# Antibody Fv variants against a DUF2190 family protein from Rhizobiaceae

Target, a DUF2190 family protein: MIDYGGLLLAPLYDVYGVPAILTLDDIDATTADLTAIDKTAGVAVGDNIAVGTVEPGAVIRLSELIAAGLTRESLDGATITFSGNVWRVASHHPKPVPSGEAAGEIILILELQ

Starting Fv (chains H: and L:, each numbered sequentially): VH: QVQLQESGPGLVKPSETLSLTCTVSGFSISDYTWHWVRQAPGKGLEWLGVIDGSGVTHYNTPFTSRLTISVDTSKNQFSLKLSSVTAADTAVYYCARLEEGEFDHWGQGTLVTVSS VL: EIVLTQSPDFQSVTPKEKVTITCRASQSVLKGLHWYQQKPDQSPKLLIKHASTLVSGIPSRFSGSGSGTDFTLTINSLEAEDAATYYCQQGLLYPFTFGQGTKLEIK

The two are predicted to dock like this:
């Protein structure tokens, strides 16, 4: 059995992740610190004409939500702040893994605020 | 089709450790979070804790010192150990799958009685 | 911890009547409130998710409403098979909590 979170995801996030702050849509505006994989820049690098055809996104780990006492439902209406921008979480989806091992990741579709 | 089945001893002596296993079929245990919920006879539902496929847990506060939840992805199972049990731990124990914030699939439940 | 308080604890009702059960949260849970039905010696069964979304396969006489702190489960035209205990649950923040339950009996 492969420890997907510890052997694959943790090193990936250590190298490619950016610090982020998740802010919930509750009365207290609850916050949680986590590490996100920035997927917003991928569409901005398109050759000369294909700008804006892919939604900005980020990828986060489910384990960071659990550790903070949060759920996928906590993401409804939330914002995530990283790299100097505040993003609204427009939708969120489990990230599939073809091998069937624990992916433990959530794809966020973002809208700049 | 997702199915969950609890298994383990139905009788446990006081001060010993209650141990249960939930076998999941129809889905990989790696894809969701998995929970234990219990119900004392004639009482309401009490959430105990959660585990994900990578083994990250969160426990309900009264149980943080006694409860261990673990996962075995090769067997598609997750397990509960509750140490130092008393008669107050007599309950039906359910395993359940969380979708977004709701439990969409439950095991059949198993009664564990704590008695000398 | 978010405390969920249901009302009433118990209700004896005549078939075909409308039944209303309420659940009040000690703090806002947004739309993260879910309703379950449990019959004797059975596992809980999800009826309503996210306050108002009817689960596939559940009869349309069941409906849910509310957001924030005040939620309602409604059974329009009660059937004999609806005799059960009903629980609300919040799934927004750990630890998850359940209401104390509402037992419905048929007169």
């Amino acid at each position: 059995m492969i420890d997907y979170g510890g052997l694959l995801l943790a090193p990936l996030y250590d190298v490619y992740g950016v610090p982020a702050i998740l802010t919930l849509d509750d009365i207290d505006a609850t916050t949680a610190d986590l590490t996100a994989i920035d997927k917003t820049a991928g569409v901005a690098v398109g050759d000369n004409i294909a700008v804006g055809t892919v939604e900005p996104g980020a990828v986060i780990r489910l384990s960071e939500l659990i550790a903070a006492g949060l759920t996928r439902e906590s993401l409804d209406g939330a914002t995530i702040t990283f790299s100097g921008n505040v993003w609204r979480v427009a939708s969120h989806h489990p990230k599939p893994v073809p091998s069937g091992e624990a992916a433990g990741e959530i794809i966020l579709i973002l809208e700049l605020q | 089709q997702v199915q969950l089945q609890e298994s383990g001893p139905g009788l446990v002596k006081p001060s010993e450790t209650l141990s249960l296993t939930c076998t999941v079929s129809g889905f990989s245990i790696s894809d969701y979070t998995w929970h234990w919920v219990r119900q004392a006879p004639g009482k309401g539902l009490e959430w105990l804790g959660v585990i994900d496929g990578s083994g990250v847990t969160h426990y309900n506060t009264p149980f943080t010192s006694r409860l261990t939840i673990s996962v075995d992805t090769s067997k598609n199972q997750f397990s509960l150990k509750l140490s130092s049990v008393t008669a107050a731990d007599t309950a039906v124990y359910y395993c359940a799958r969380l979708e977004e914030g709701e439990f969409d699939h439950w095991g059949q439940g198993t009664l564990v009685t704590v008695s000398s | 911890e978010i405390v969920l308080t249901q009302s009433p604890d118990f209700q004896s009702v005549t078939p075909k009547e409308k039944v209303t059960i309420t659940c009040r949260a000690s703090q806002s849970v947004l739309k993260g409130l879910h309703w379950y039905q449990q019959k004797p010696d059975q596992s809980p069964k999800l009826l309503i998710k996210h306050a108002s979304t009817l689960v596939s396969g559940i009869p349309s006489r069941f409906s849910g409403s509310g957001s924030g702190t005040d939620f309602t489960l409604t059974i329009n035209s009660l059937e004999a098979e609806d005799a059960a205990t009903y629980y609300c649950q919040q799934g927004l923040l750990y630890p998850f909590t359940f209401g104390q339950g509402t037992k419905l009996e048929i007169k």

All structures and binding effects described here are computed, and however plausible, none has been measured.

## 1. L:L93F

L:L93F makes a far poorer predicted binder than the starting Fv, which remains the working design. The CDR-L3 leucine lies lightly against target L24, G69, L70 and S74. With phenylalanine, the complex cannot be modelled reliably, perhaps because a rigid ring does not fit among these neighbours.

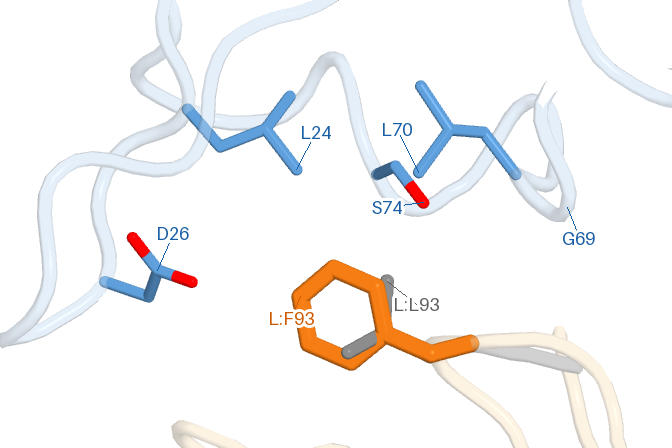
L:L93F beside target L24, D26, G69, L70 and S74, with the old side chain gray, the new one orange and target residues blue. Each close-up shows one of several predicted models, with close polar atoms joined by dashes; the discussion ignores those that don't recur across predictions.

## 2. H:V56A

With H:V56A, predicted affinity rises, and this candidate becomes the working design. Valine and alanine at this CDR-H2 position both rest against S63 and I66 on a target helix, so the smaller group may simply sit there more comfortably. Elsewhere, H:T33 loses its packing with target L62, and H:E99 and H:E100 lose contacts with target R72. The contacts alone do not explain the gain.

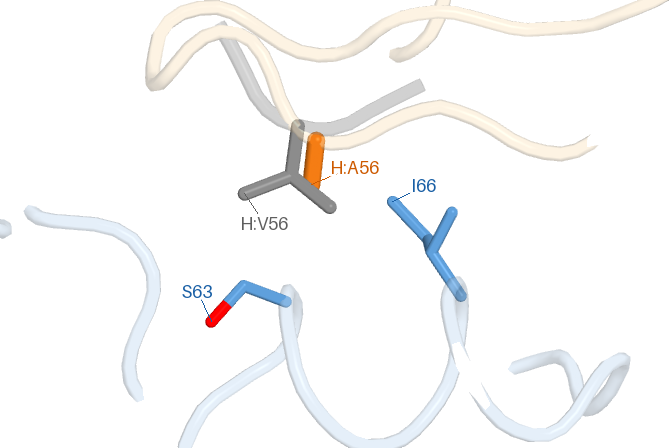
H:V56A with target S63 and I66.

## 3. L:F96Y

L:F96Y is computed to be strongly unfavorable and is dropped. The CDR-L3 phenylalanine presses against target T71, whereas the tyrosine variant has no dependable binding geometry. The added hydroxyl may crowd the site or be buried without a hydrogen-bond partner.

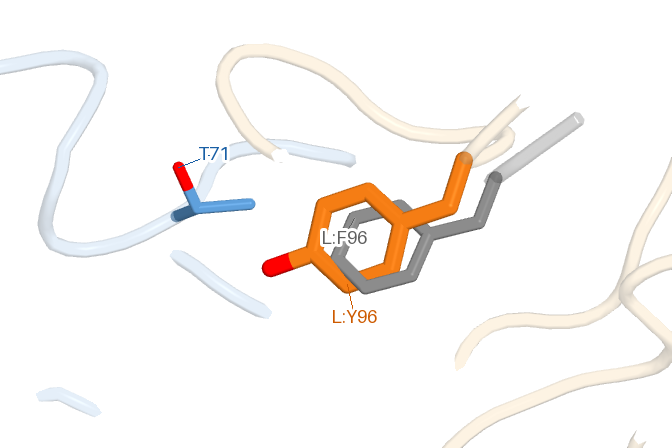
L:F96Y with target T71.

## 4. H:A56L + L:L92I

Predicted affinity falls steeply with H:A56L + L:L92I, and neither mutation is kept. In the working design, H:A56 meets target S63 and I66, while L:L92 in CDR-L3 leans on target E73 and hydrogen-bonds through its backbone to T71 and S74. The double mutant cannot be placed with confidence. Extra bulk at H:56 or branching beside the backbone at L:92 could be responsible, but this candidate cannot separate them.

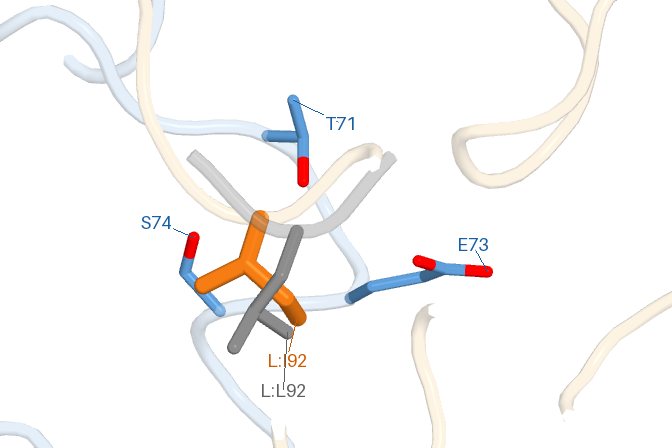
L:L92I with target T71, E73 and S74.

## 5. H:T33L

H:T33L gives a better predicted binder and joins the working design. Both the old and new CDR-H1 side chains only graze target L62 and I66. Meanwhile, L:L92 exchanges its backbone hydrogen bond to target S74 for packing against that residue. Leucine may suit the nonpolar neighbours better than threonine's hydroxyl does, although no closer contact with them confirms this.

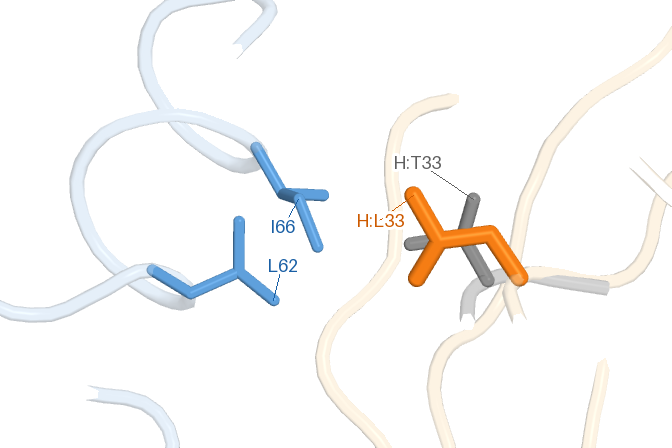
H:T33L with target L62 and I66.

## 6. H:A56L

On its own, H:A56L is computed to be highly unfavorable, so alanine stays. Leucine still lies against target S63 and I66, but nearby H:D52 loses its contact with I66. Since alanine outperforms both valine and leucine, the likely requirement is a small side chain that lets CDR-H2 approach the helix.

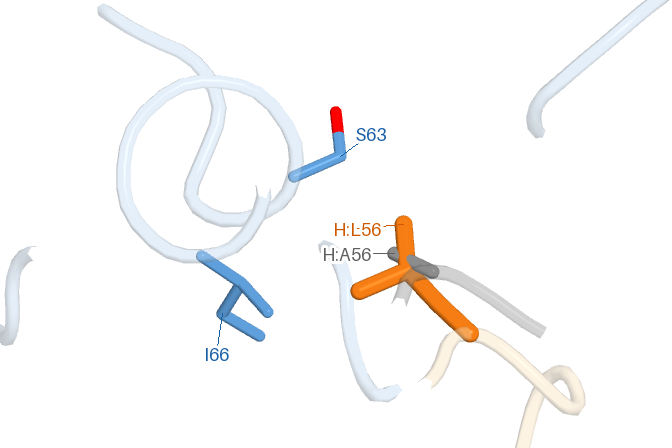
H:A56L with target S63 and I66.

## 7. L:Y94N

The L:Y94N candidate is a much poorer predicted binder and is set aside. This CDR-L3 tyrosine spreads across target loop residues G69, L70 and T71 and forms a backbone-to-backbone hydrogen bond with G69. No trustworthy complex emerges for asparagine. It has the same backbone groups, which suggests that the missing aromatic surface is the cost.

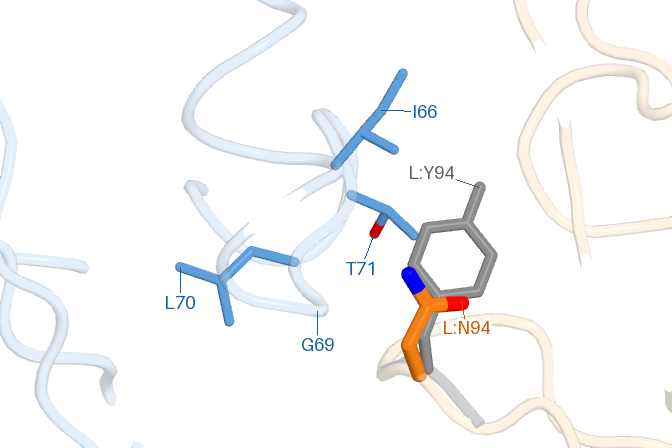
L:Y94N, overlaid on the working design's pose, with target I66, G69, L70 and T71.

## 8. H:H58E

Predicted affinity falls sharply with H:H58E, and histidine is retained. From CDR-H2, it hydrogen-bonds to the backbone of target I66, A67 and G69 and nestles against I66 and G69. The glutamate variant's placement is uncertain. The end of a helix typically exposes carbonyl oxygens, and a carboxylate, unable to donate hydrogen bonds, is probably a poor partner for them.

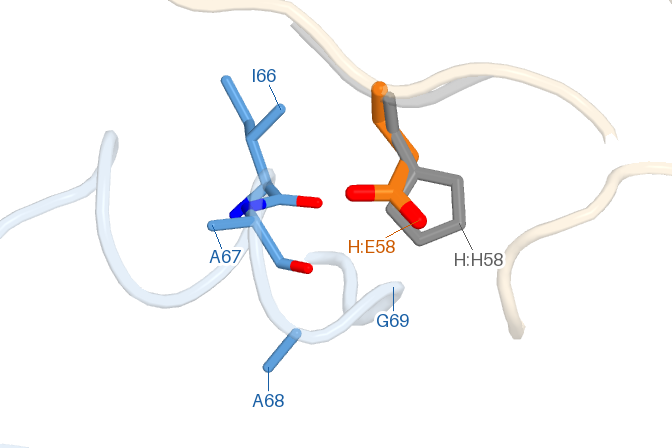
H:H58E, overlaid on the working design's pose, with target I66, A67, A68 and G69.

## 9. H:E100R

H:E100R yields a far poorer predicted binder and is not carried forward. The CDR-H3 glutamate only brushes target E73. Arginine forms a salt bridge with target D76 and a hydrogen bond with H92, and L:L30 gains packing against target D25 and D26. However, the arginine also approaches positive target R72, while H:E102 nears negative target E73. These like-charge encounters may outweigh the new attractions.

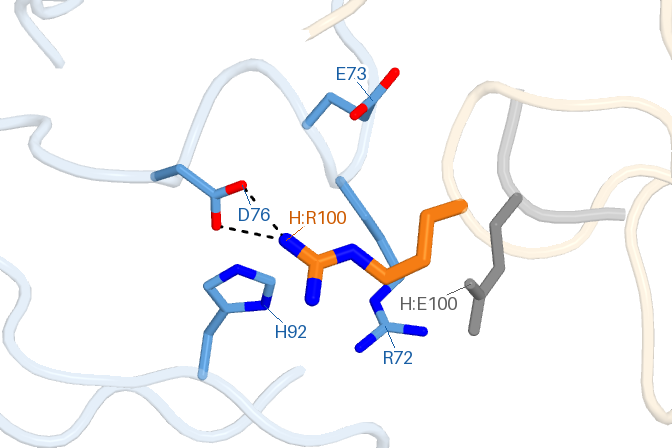
H:E100R with target R72, E73, D76 and H92.

## 10. H:E100Y

H:E100Y is computed to be unfavorable, leaving the working design unchanged. Where glutamate skims target E73, tyrosine lies against R72, E73 and H92 and hydrogen-bonds to D76 and H92. L:H34 gains a hydrogen bond to target E73, and the L:G91 backbone gains one to T71. Yet H:E102 again approaches target E73. That repulsion, or the cost of stripping water from polar groups, may be why a richer interface fares worse.

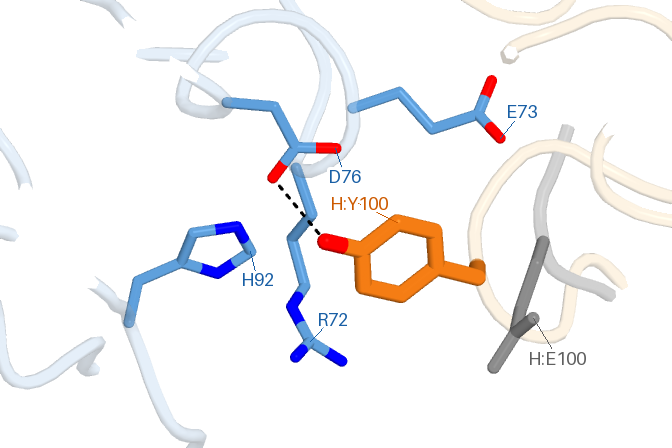
H:E100Y with target R72, E73, D76 and H92.

## 11. H:H58G

With H:H58G, predicted affinity falls a long way, and the mutation is discarded. Glycine loses histidine's hydrogen bonds to the target backbone and keeps only a faint contact with I66. H:D52 and H:A56 also stop packing against target I66, as does L:L92 against E73. Together with the glutamate result, this suggests that histidine anchors the surrounding interface.

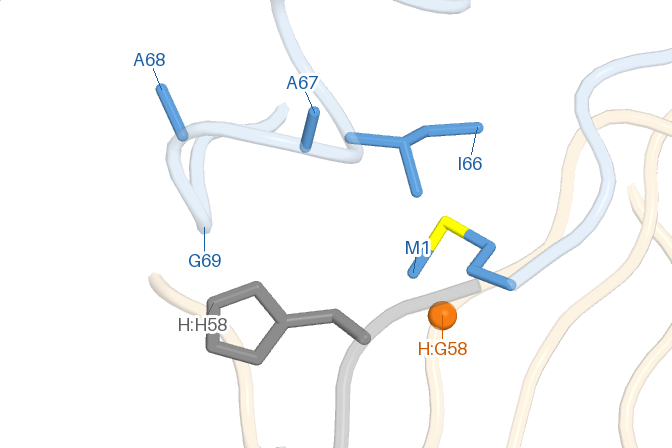
H:H58G with target M1, I66, A67, A68 and G69.

## 12. H:S30N

H:S30N leaves predicted affinity essentially unchanged, and serine stays. This CDR-H1 serine has no persistent contact with the target, and asparagine only just reaches target M1 and A102. The position seems too peripheral for an exchange of small polar groups to matter.

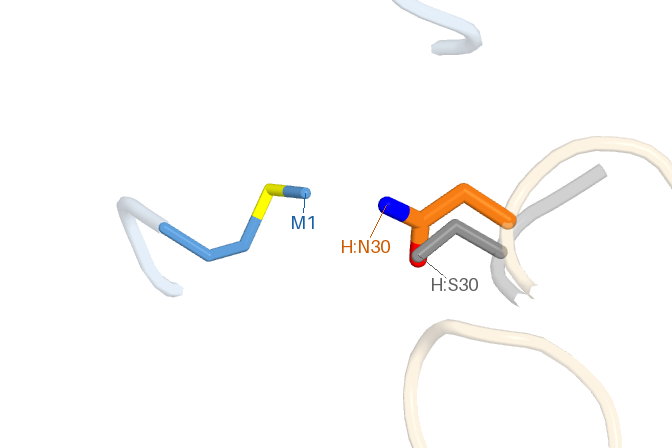
H:S30N with target M1.

## 13. H:D52S

H:D52S is computed to be roughly neutral and is not adopted. The CDR-H2 aspartate sits against target I66, which serine scarcely reaches. A carboxylate is an indifferent partner for a hydrocarbon side chain, so the contact may be worth little in itself.

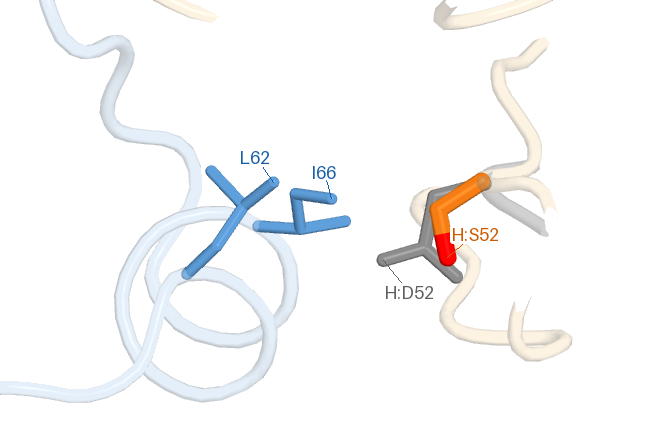
H:D52S with target L62 and I66.

## 14. H:G101A + L:Y94V

H:G101A + L:Y94V is a much poorer predicted binder, and both mutations are rejected. Beforehand, H:G101 in CDR-H3 makes glancing contact with target E73, and L:Y94 covers target G69, L70 and T71. Afterwards, no bound arrangement is convincing. Loss of the aromatic ring would agree with the L:Y94N result, but alanine could also restrict the CDR-H3 backbone, so neither takes the blame alone.

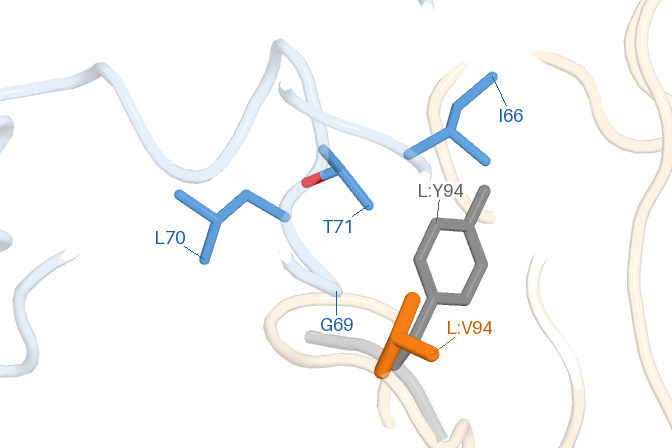
L:Y94V, overlaid on the working design's pose, with target I66, G69, L70 and T71.

## 15. H:L98E + H:E100K

Predicted affinity rises with H:L98E + H:E100K, and both CDR-H3 mutations enter the working design. Neither leucine nor glutamate at H:98 holds a steady target contact. Lysine at H:100 settles against target E73, which glutamate merely brushes, and L:Y94 gains packing with target I66. A positive charge plausibly suits E73, although no salt bridge appears. Unlike arginine and tyrosine, lysine comes with no new like-charge encounter across the interface. The gain belongs to the pair, since neither mutation is tested alone.

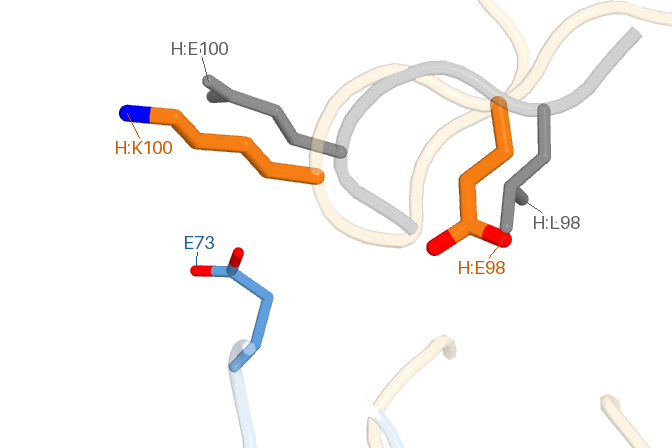
H:L98E + H:E100K with target E73.

## The best design and what the target wants

Candidate 15 is the best overall, carrying H:T33L + H:V56A + H:L98E + H:E100K. It is a far better predicted binder than the starting Fv, and its interface is modelled with moderate confidence.

Its sequence: VH: QVQLQESGPGLVKPSETLSLTCTVSGFSISDYLWHWVRQAPGKGLEWLGVIDGSGATHYNTPFTSRLTISVDTSKNQFSLKLSSVTAADTAVYYCAREEKGEFDHWGQGTLVTVSS VL: EIVLTQSPDFQSVTPKEKVTITCRASQSVLKGLHWYQQKPDQSPKLLIKHASTLVSGIPSRFSGSGSGTDFTLTINSLEAEDAATYYCQQGLLYPFTFGQGTKLEIK

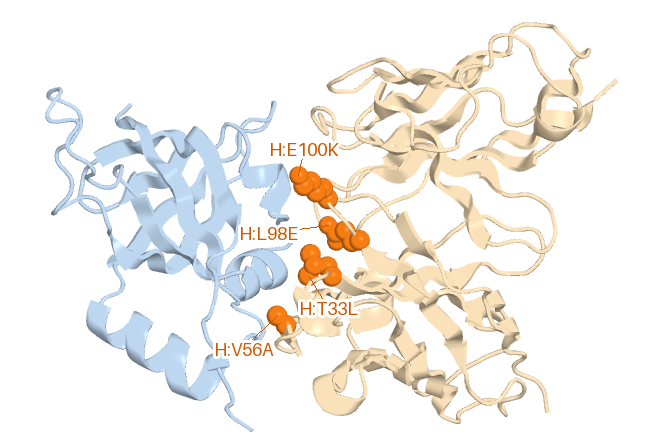
The whole final complex, with the target pale blue, the binder pale orange and side chains that differ from the start as orange spheres.

The predictions favor a binder that holds the target helix around I66 with CDR-H2 and the following G69–T71 loop with CDR-L3. Histidine at H:58 supplies hydrogen bonding to the target backbone, tyrosine at L:94 covers the loop, and phenylalanine at L:96 meets target T71. Leucines complete the patch, with L:L93 against target L70 and L:L92 against E73 and S74, its backbone bonded to T71.

Around this core, the predictions favor a small alanine at H:56, a nonpolar leucine at H:33, and lysine at H:100 together with glutamate at H:98. H:30 and H:52 tolerate the small polar replacements tried. The changes to avoid, by the same predictions, are added bulk at H:56 or L:93, a hydroxyl on the L:96 ring, loss of the ring at H:58 or L:94, and arginine or tyrosine at H:100, whose extra contacts with target D76 and H92 come with lower computed affinity.